Biochemist: The target is 7,8-dihydroneopterin aldolase from Bacilli: MDKIYLNQLAFYGYHGVLKEENELGQTFMVDLELLLDLKKAGVSDQVTDSIHYGEVYQKVKEIVEGKPVALIEALAEKIASELITQYDKLCACKVKVIKPNPPIAGHYQSVAVEIYREKTDYE

The starting nanobody, numbered sequentially, is: EVQLVESGGGLVQTGGSLRLSCTASGSISNFHAMGWYRQVPGTQYELVAGIRRDGKIVYEDSVKGRFTISRDNAKNTLYLQMNSLKPEDTGMYYCAGFEIGRVHPSWGQGTQVTVSS

Structure prediction before any mutation:
């Protein structure tokens, strides 16, 4: 199936279970794959036959910069749910949320979750 | 990337005071947050004190009431006033900041604080 990619969307947020995460915050990154048929949009040259990636960016921004959650799994689920329910043309999406750590944190370079959701997951 | 350089560490007796400085090569108003972290060799880093761009301040519980974080945007400098020092406060102190538009925080090289009993 055809895809639209939005790569390396970066936002400053306060998600996490640690005091410093909730109080000082950190940068979160989001990668998206939006699965839909792109043939009609490719032929018609009409944005109404596709998904407006600028609108997608703004929806993701509102979620990541909004009310904090404890788990990046919850953040990824919120993003997937919003996109699938708002865009009738969207058949499925893949959402990856990355939480980078400071270079001297010592126990890992980053943590990420990646989820895949289809339209039927929200029926 | 903005460079951060710490100074003001040293040897001090229990009950003494030190003031740490962290001077940035660029504007610290371009950071979402800045903070002081410390490490005893062989242990994990811990946040000591942090300050957000909006002015919200956080302290680790064991330093609350004894340490004061502040910044001077005109001098691009972050400070940590450390009073009533204890041997448990001994460690390498690092300045760190989350620069707007960058994924990873910037870190200084650290300044040693040693509190003798």
């Amino acid at each position: 199936m055809d895809k639209i990619y939005l790569n390396q969307l970066a936002f400053y947020g306060y998600h996490g279970v640690l005091k410093e995460e909730n109080e000082l915050g950190q940068t979160f990154m989001v990668d998206l794959e939006l699965l839909l048929d792109l043939k009609k949009a490719g032929v018609s040259d009409q944005v109404t036959d596709s998904i407006h990636y600028g609108e997608v960016y703004q929806k993701v921004k509102e979620i990541v910069e909004g009310k904090p959650v404890a788990l990046i799994e919850a953040l990824a689920e919120k993003i997937a749910s919003e996109l699938i329910t708002q865009y009738d043309k969207l058949c499925a999406c893949k959402v990856k949320v990355i939480k980078p750590n400071p270079p001297i944190a010592g126990h890992y370079q980053s943590v990420a979750v990646e989820i895949y959701r289809e339209k039927t997951d929200y029926e | 990337e903005v460079q951060l350089v710490e100074s003001g560490g040293g040897l001090v007796q229990t009950g003494g005071s030190l003031r740490l400085s962290c001077t940035a090569s660029g504007s610290i108003s371009n950071f979402h947050a800045m903070g002081w972290y410390r490490q005893v060799p062989g242990t994990q880093y811990e946040l000591v004190a942090g300050i957000r761009r909006d002015g919200k301040i956080v302290y680790e519980d064991s330093v609350k009431g004894r340490f004061t974080i502040s910044r001077d945007n005109a001098k691009n400098t972050l400070y940590l006033q450390m009073n009533s020092l204890k041997p448990e406060d001994t460690g390498m102190y690092y300045c760190a900041g989350f620069e707007i538009g960058r994924v990873h925080p910037s870190w200084g090289q650290g300044t040693q604080v040693t509190v003798s009993s």

Structural biologist: All structures and binding effects here come from computation, not measurement.

Biochemist: The first mutant pairs V58M in CDR2 with F98N in CDR3. V58 touches target E23, and F98 touches target Y12 and Q26. Do they undermine predicted binding?

Structural biologist: No, they build on it, giving our new template. M58 spans target K19, E20, E23 and L24, while N98 hydrogen-bonds to Y12. Either could be responsible.

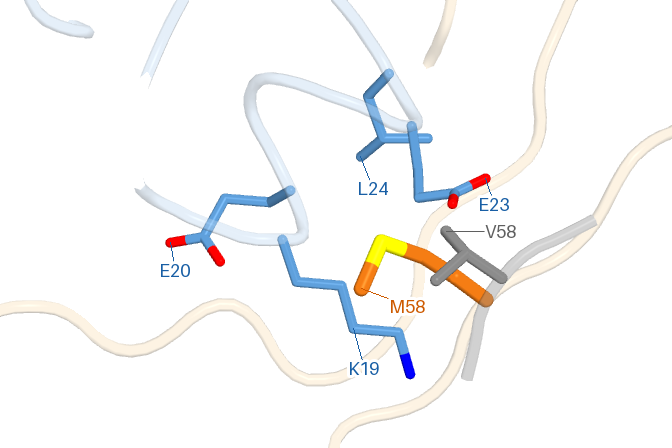
V58M beside target K19, E20, E23 and L24, with the old side chain gray, the new orange and the target blue. Each close-up shows one of several predicted models, with close polar atoms joined by dashes; a bond that most other predictions lack is treated as absent in the text.

Biochemist: H32 in CDR1 rests against target Y12. Is binding impaired by H32V?

Structural biologist: Yes, in the prediction. Valine still reaches Y12, but CDR3 loses contact with target P100 and P102. Histidine may help position that loop.

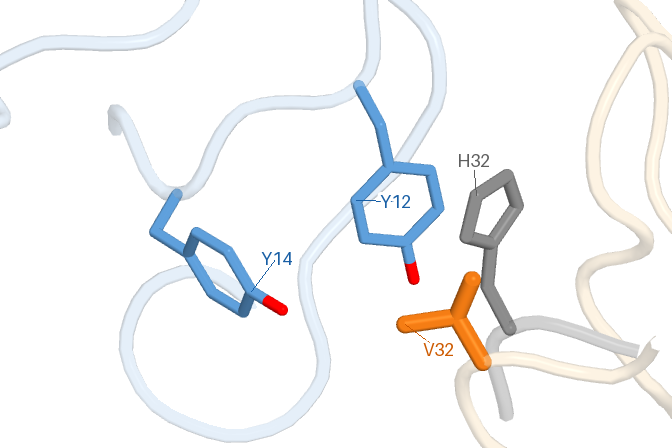
H32V with target Y12 and Y14.

Biochemist: P105 in CDR3 lies against target P102. P105R: good idea or bad?

Structural biologist: Good; predicted affinity rises, and we keep it. Arginine finds no steady partner, though binder R52 regains a contact with target Y14. The contacts don't readily explain the gain.

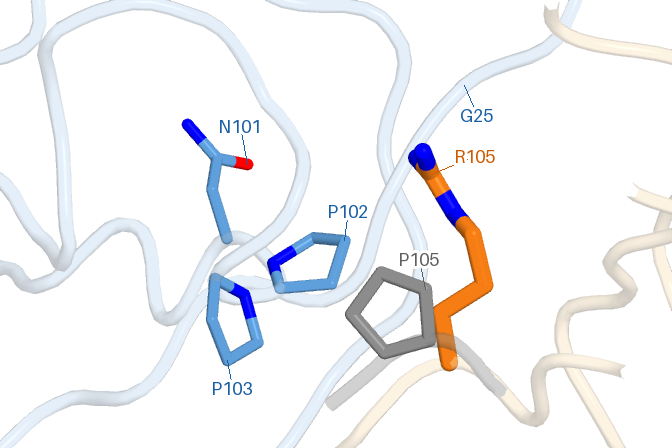
P105R with target G25, N101, P102 and P103.

Biochemist: V103 in CDR3 touches target M29 and P100, and its backbone hydrogen-bonds to T27. True or false: V103P strengthens binding.

Structural biologist: False; modelled binding weakens. Proline keeps M29 and gains a backbone bond to target N101, but loses P100 and T27. Its missing amide hydrogen may explain the lost T27 bond.

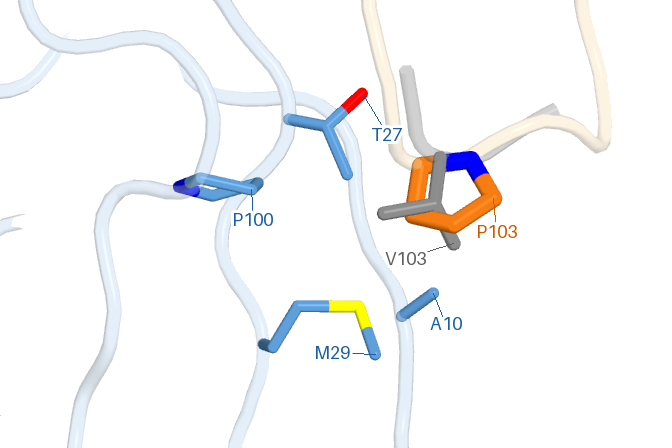
V103P with target T27, M29 and P100.

Biochemist: G50 in CDR2 just grazes target L24. Might G50N bind more poorly?

Structural biologist: Yes, much poorer binding is expected. Asparagine contacts L24 while binder R52 and M58 lose it, suggesting that a side chain here crowds its neighbors off.

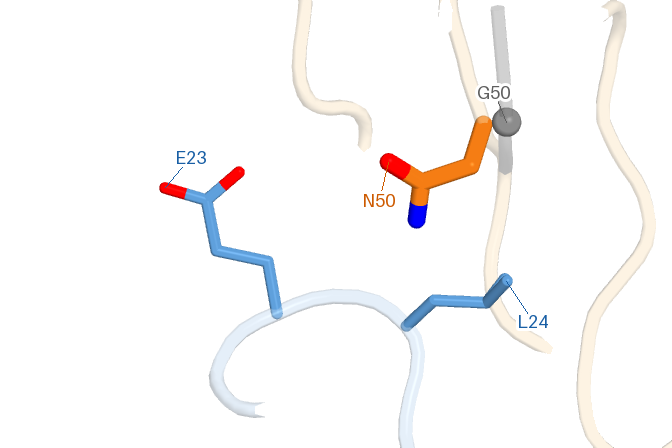
G50N with target E23 and L24.

Biochemist: M58 covers target K19, E20, E23 and L24. Does M58S undermine the template?

Structural biologist: No, it keeps pace in the prediction, so methionine stays. Serine reaches only E23, but its hydrogen bond there may offset the lost packing.

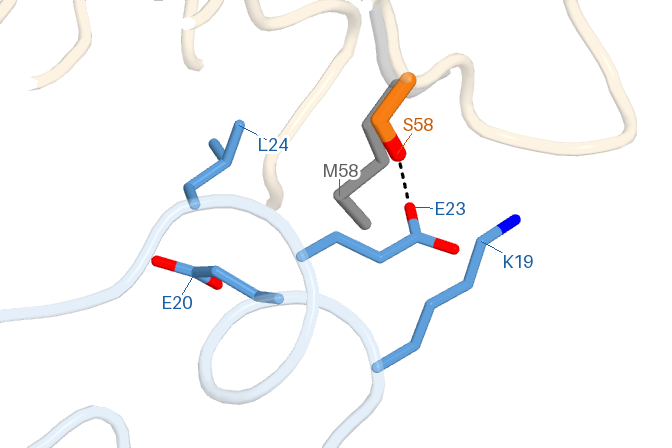
M58S with target K19, E20, E23 and L24.

Biochemist: N98 hydrogen-bonds to target Y12. Is binding impaired by N98R?

Structural biologist: No, predicted binding is preserved. Arginine lies along target Y12 and Q26 and bonds to the G25 and N101 backbones. Binder M58 and V103 lose some packing, perhaps cancelling the benefit.

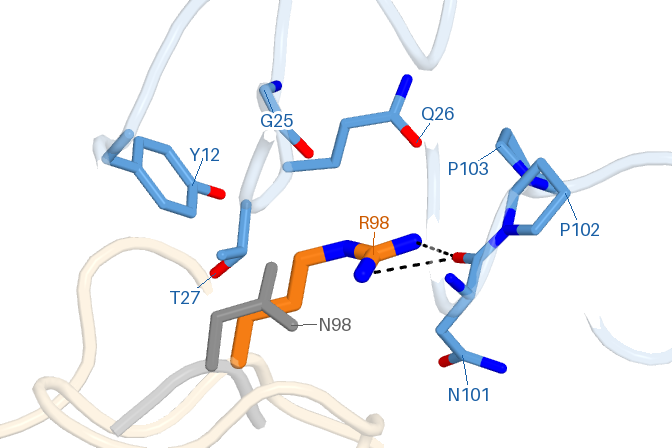
N98R with target Y12, G25, Q26 and N101.

Biochemist: Y59 in CDR2 only brushes target K19. Is Y59E a good idea?

Structural biologist: Neither good nor bad; computed binding holds steady. Glutamate could pair with lysine, but remains on the fringe, forming no salt bridge.

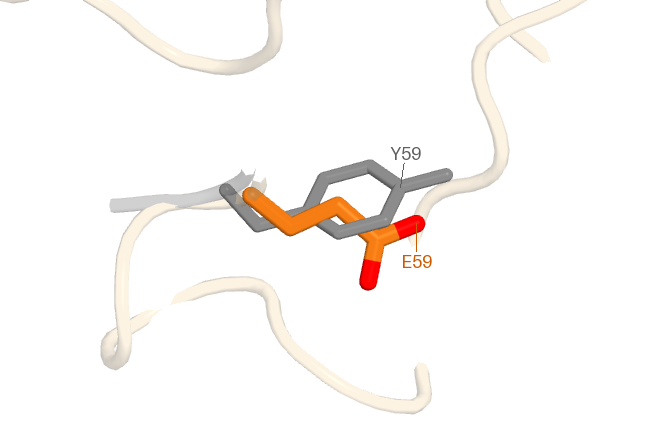
Y59E, with no target residue close enough to draw.

Biochemist: M58 covers the target's K19–L24 stretch, and V103 meets its T27, M29 and P100. True or false: M58F with V103P strengthens binding.

Structural biologist: False; predicted binding is essentially unchanged. F58 touches target K19 and E23. P103 again trades T27 for N101 but now retains P100, which binder H104 also engages. That may soften proline's cost.

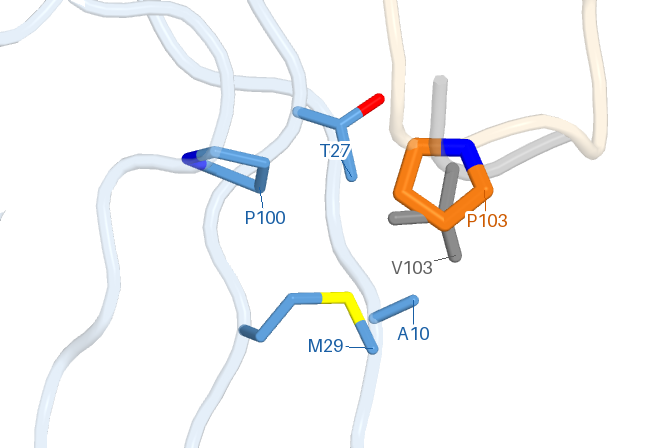
V103P in the double mutant, with target T27, M29 and P100.

Biochemist: In CDR2, I51 skims target L24 and K56 skims E23. Might I51V with K56R bind more poorly?

Structural biologist: No; binding should be similar. V51 stays marginal and R56 has no stable partner, as seems reasonable for conservative changes at the periphery.

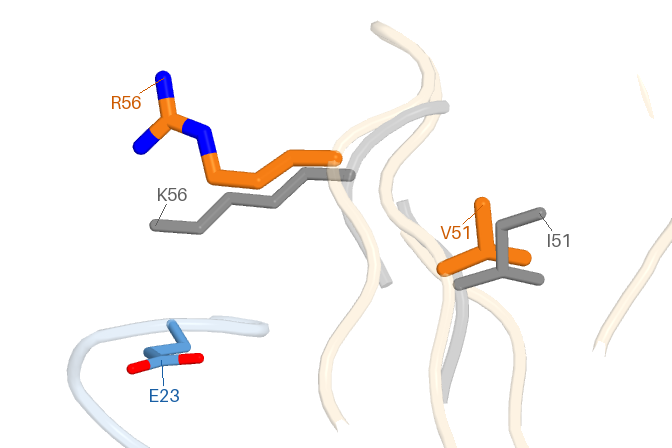
I51V and K56R with target E23.

Biochemist: R105 has no steady target contact. Does R105F undermine the template?

Structural biologist: No, the modelled mutant keeps pace. Phenylalanine meets target Q26, and binder N98 shifts its hydrogen bond from Y12 to T27, apparently an even trade.

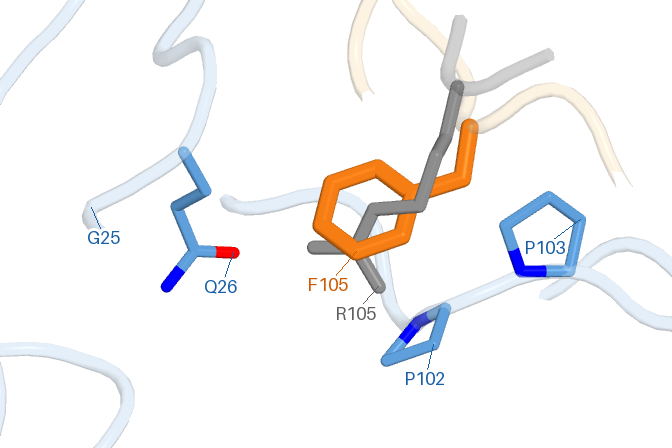
R105F with target G25, Q26, P102 and P103.

Biochemist: G50 grazes target L24, and N98 bonds to Y12. Is binding impaired by G50Y with N98R?

Structural biologist: Yes, severely, by prediction. Y50 bonds to target E23 and presses on L24, and R98 repeats its earlier contacts, but binder R52 loses Y14 and L24. Since N98R alone is neutral, suspicion falls on tyrosine.

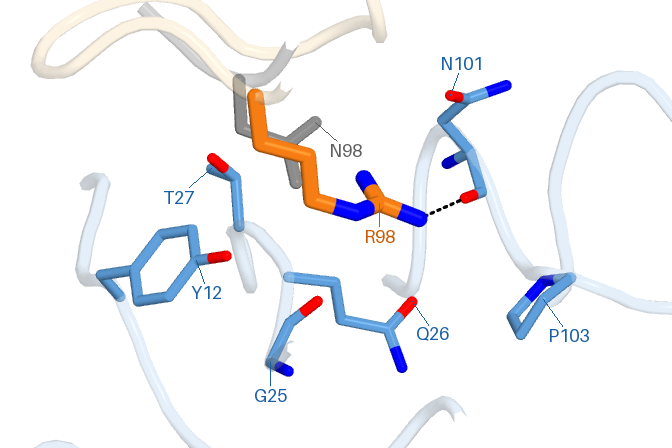
N98R in the double mutant, with target Y12, G25, Q26 and N101.

Biochemist: And G50Y alone, replacing that glycine by target L24: good idea or bad?

Structural biologist: Bad; predicted binding drops, though less than with the pair. Tyrosine contacts target E23 and L24, while binder R52 loses Y14 and M58 loses E20. Crowding again seems likely.

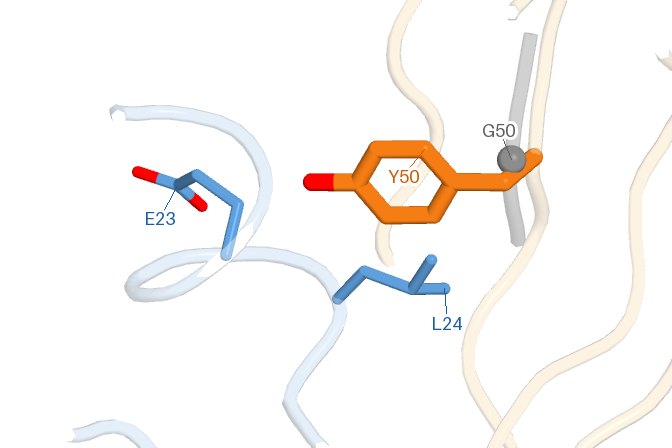
G50Y with target E23 and L24.

Biochemist: H104 in CDR3 brushes target P100, and R105 lacks a steady partner. True or false: H104M with R105W strengthens binding.

Structural biologist: False; it is predicted to weaken. Both settle against P100, but the nanobody shifts, and binder M58 loses L24 while N98 loses its Y12 bond. Their combined bulk may be responsible.

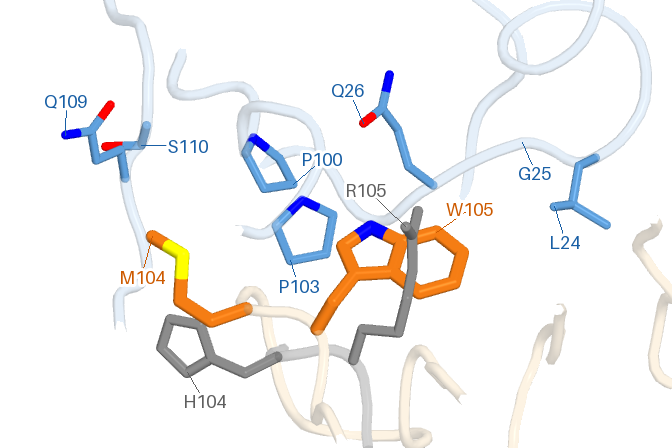
H104M and R105W with target L24, Q26, P100 and P103.

Biochemist: Back to M58, against target K19, E20, E23 and L24. Might M58H bind more poorly?

Structural biologist: No; similar binding is expected. Histidine keeps those contacts and adds a hydrogen bond to E23. This largely charged patch seems to accept varied partners.

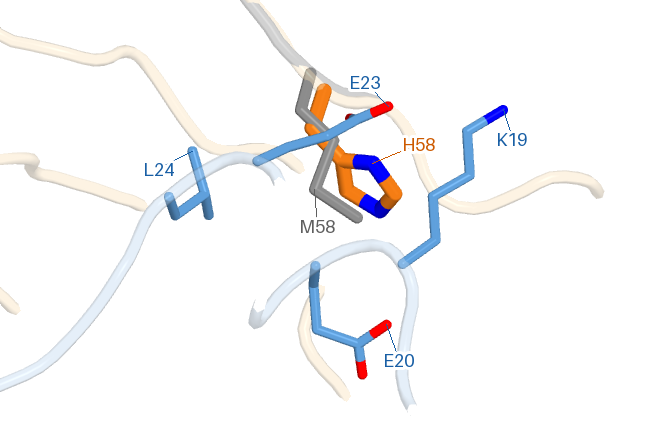
M58H with target K19, E20, E23 and L24.

Biochemist: G50 and Y59 lightly touch target L24 and K19, respectively. Does G50N with Y59L undermine the template?

Structural biologist: Yes, it undermines predicted binding. L59 has no steady contact. N50 bonds to the target's E23 backbone and touches L24, which binder L47 and R52 lose, again consistent with crowding.

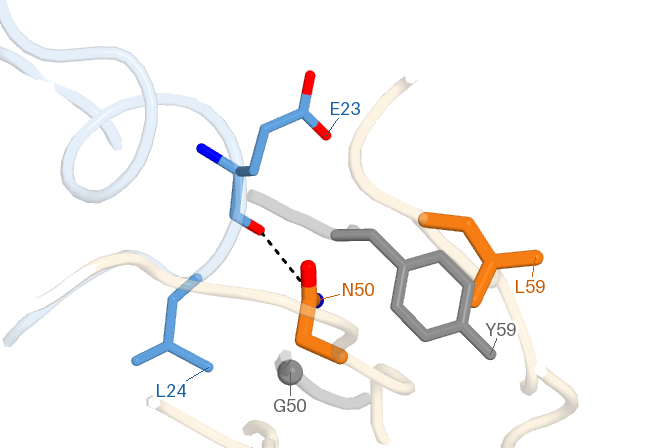
G50N and Y59L with target E23 and L24.

Biochemist: I51 has only glancing contact with target L24. Is binding impaired by I51P?

Structural biologist: Yes, the prediction is far worse, and no reliable binding arrangement emerges. Proline may distort the strand leading into CDR2.

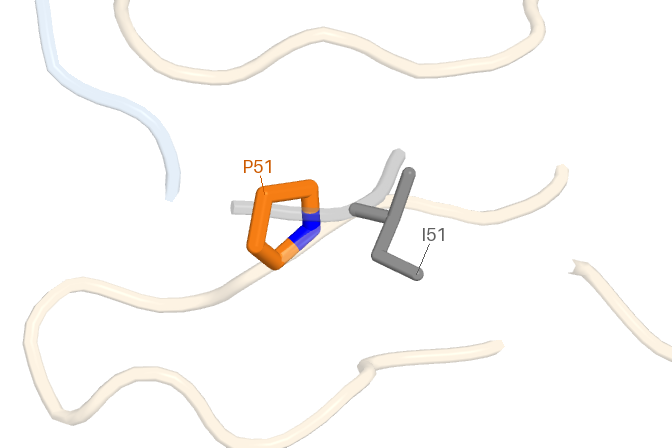
I51P, with no target residue close enough to draw.

Biochemist: In CDR3, N98 bonds to target Y12 and R102 grazes T27. N98Y with R102H: good idea or bad?

Structural biologist: Good; predicted affinity rises, and this becomes the template. Y98 nestles against target Y12, Q26 and N101, while H102 stays marginal. The ring's broad contact plausibly helps, but neither mutation is isolated.

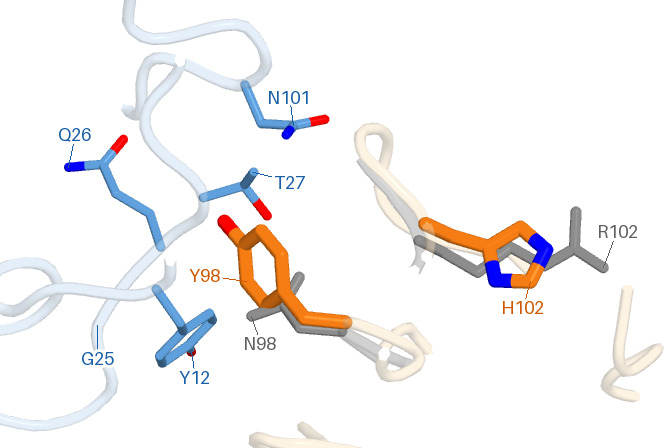
N98Y and R102H with target Y12, Q26, T27 and N101.

Biochemist: A33 in CDR1 touches target L24. In this template, R105 salt-bridges target E20 and hydrogen-bonds with N101. True or false: A33K with R105K strengthens binding.

Structural biologist: False; modelled binding is far weaker. K33 keeps L24, pairs with E20 and bonds to the G25 backbone. But K105 scarcely reaches E20 or N101, and binder V103 loses its T27 bond. Crowding at 33 or losing arginine's bonds could be responsible.

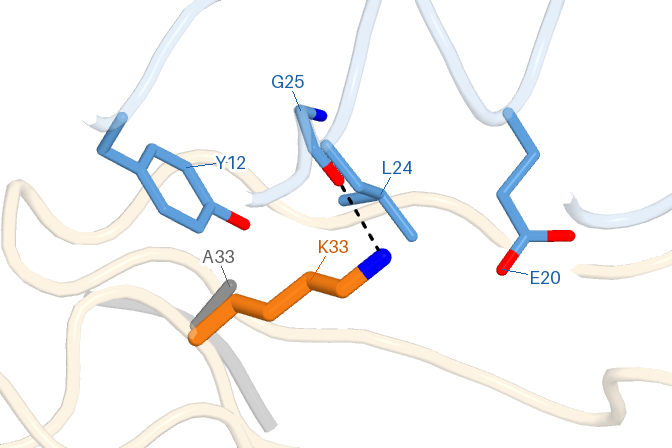
A33K with target Y12, E20, L24 and G25.

Biochemist: Which design comes out best overall?

Structural biologist: The one carrying V58M, F98Y, R102H and P105R, predicted to bind far better than the start: EVQLVESGGGLVQTGGSLRLSCTASGSISNFHAMGWYRQVPGTQYELVAGIRRDGKIMYEDSVKGRFTISRDNAKNTLYLQMNSLKPEDTGMYYCAGYEIGHVHRSWGQGTQVTVSS

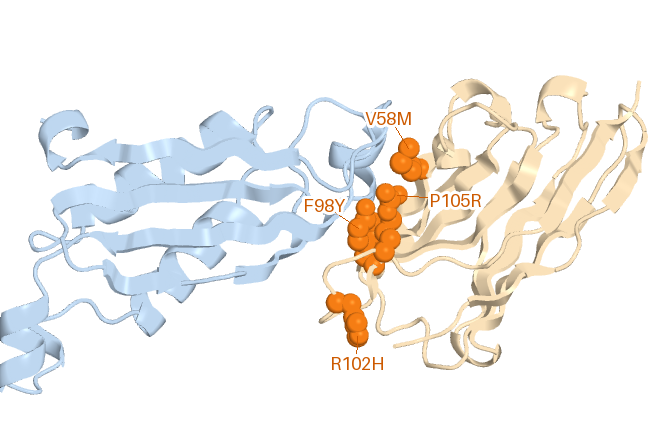
The final complex, with the target pale blue, the binder pale orange and changed side chains as orange spheres.

Biochemist: So what does this target want from a binder?

Structural biologist: The predictions favor surrounding target L24 with binder A33, L47 and R52, leaving glycine at 50. Binder Y37 and R105 supply polar partners for target E20, and D61 pairs with K19. Position 58, facing the same helix, accepts methionine, serine or histidine.

At target Y12, they favor histidine at 32 and, with H102 alongside, tyrosine at 98. Valine at 103 offers a hydrophobic side chain to target M29 and P100 and backbone bonds to T27 and N101.

They disfavor asparagine or tyrosine at 50, proline at 51, valine at 32, V103P alone, and the pairs H104M with R105W and A33K with R105K. Extra contacts often bring no predicted gain when neighboring residues lose theirs.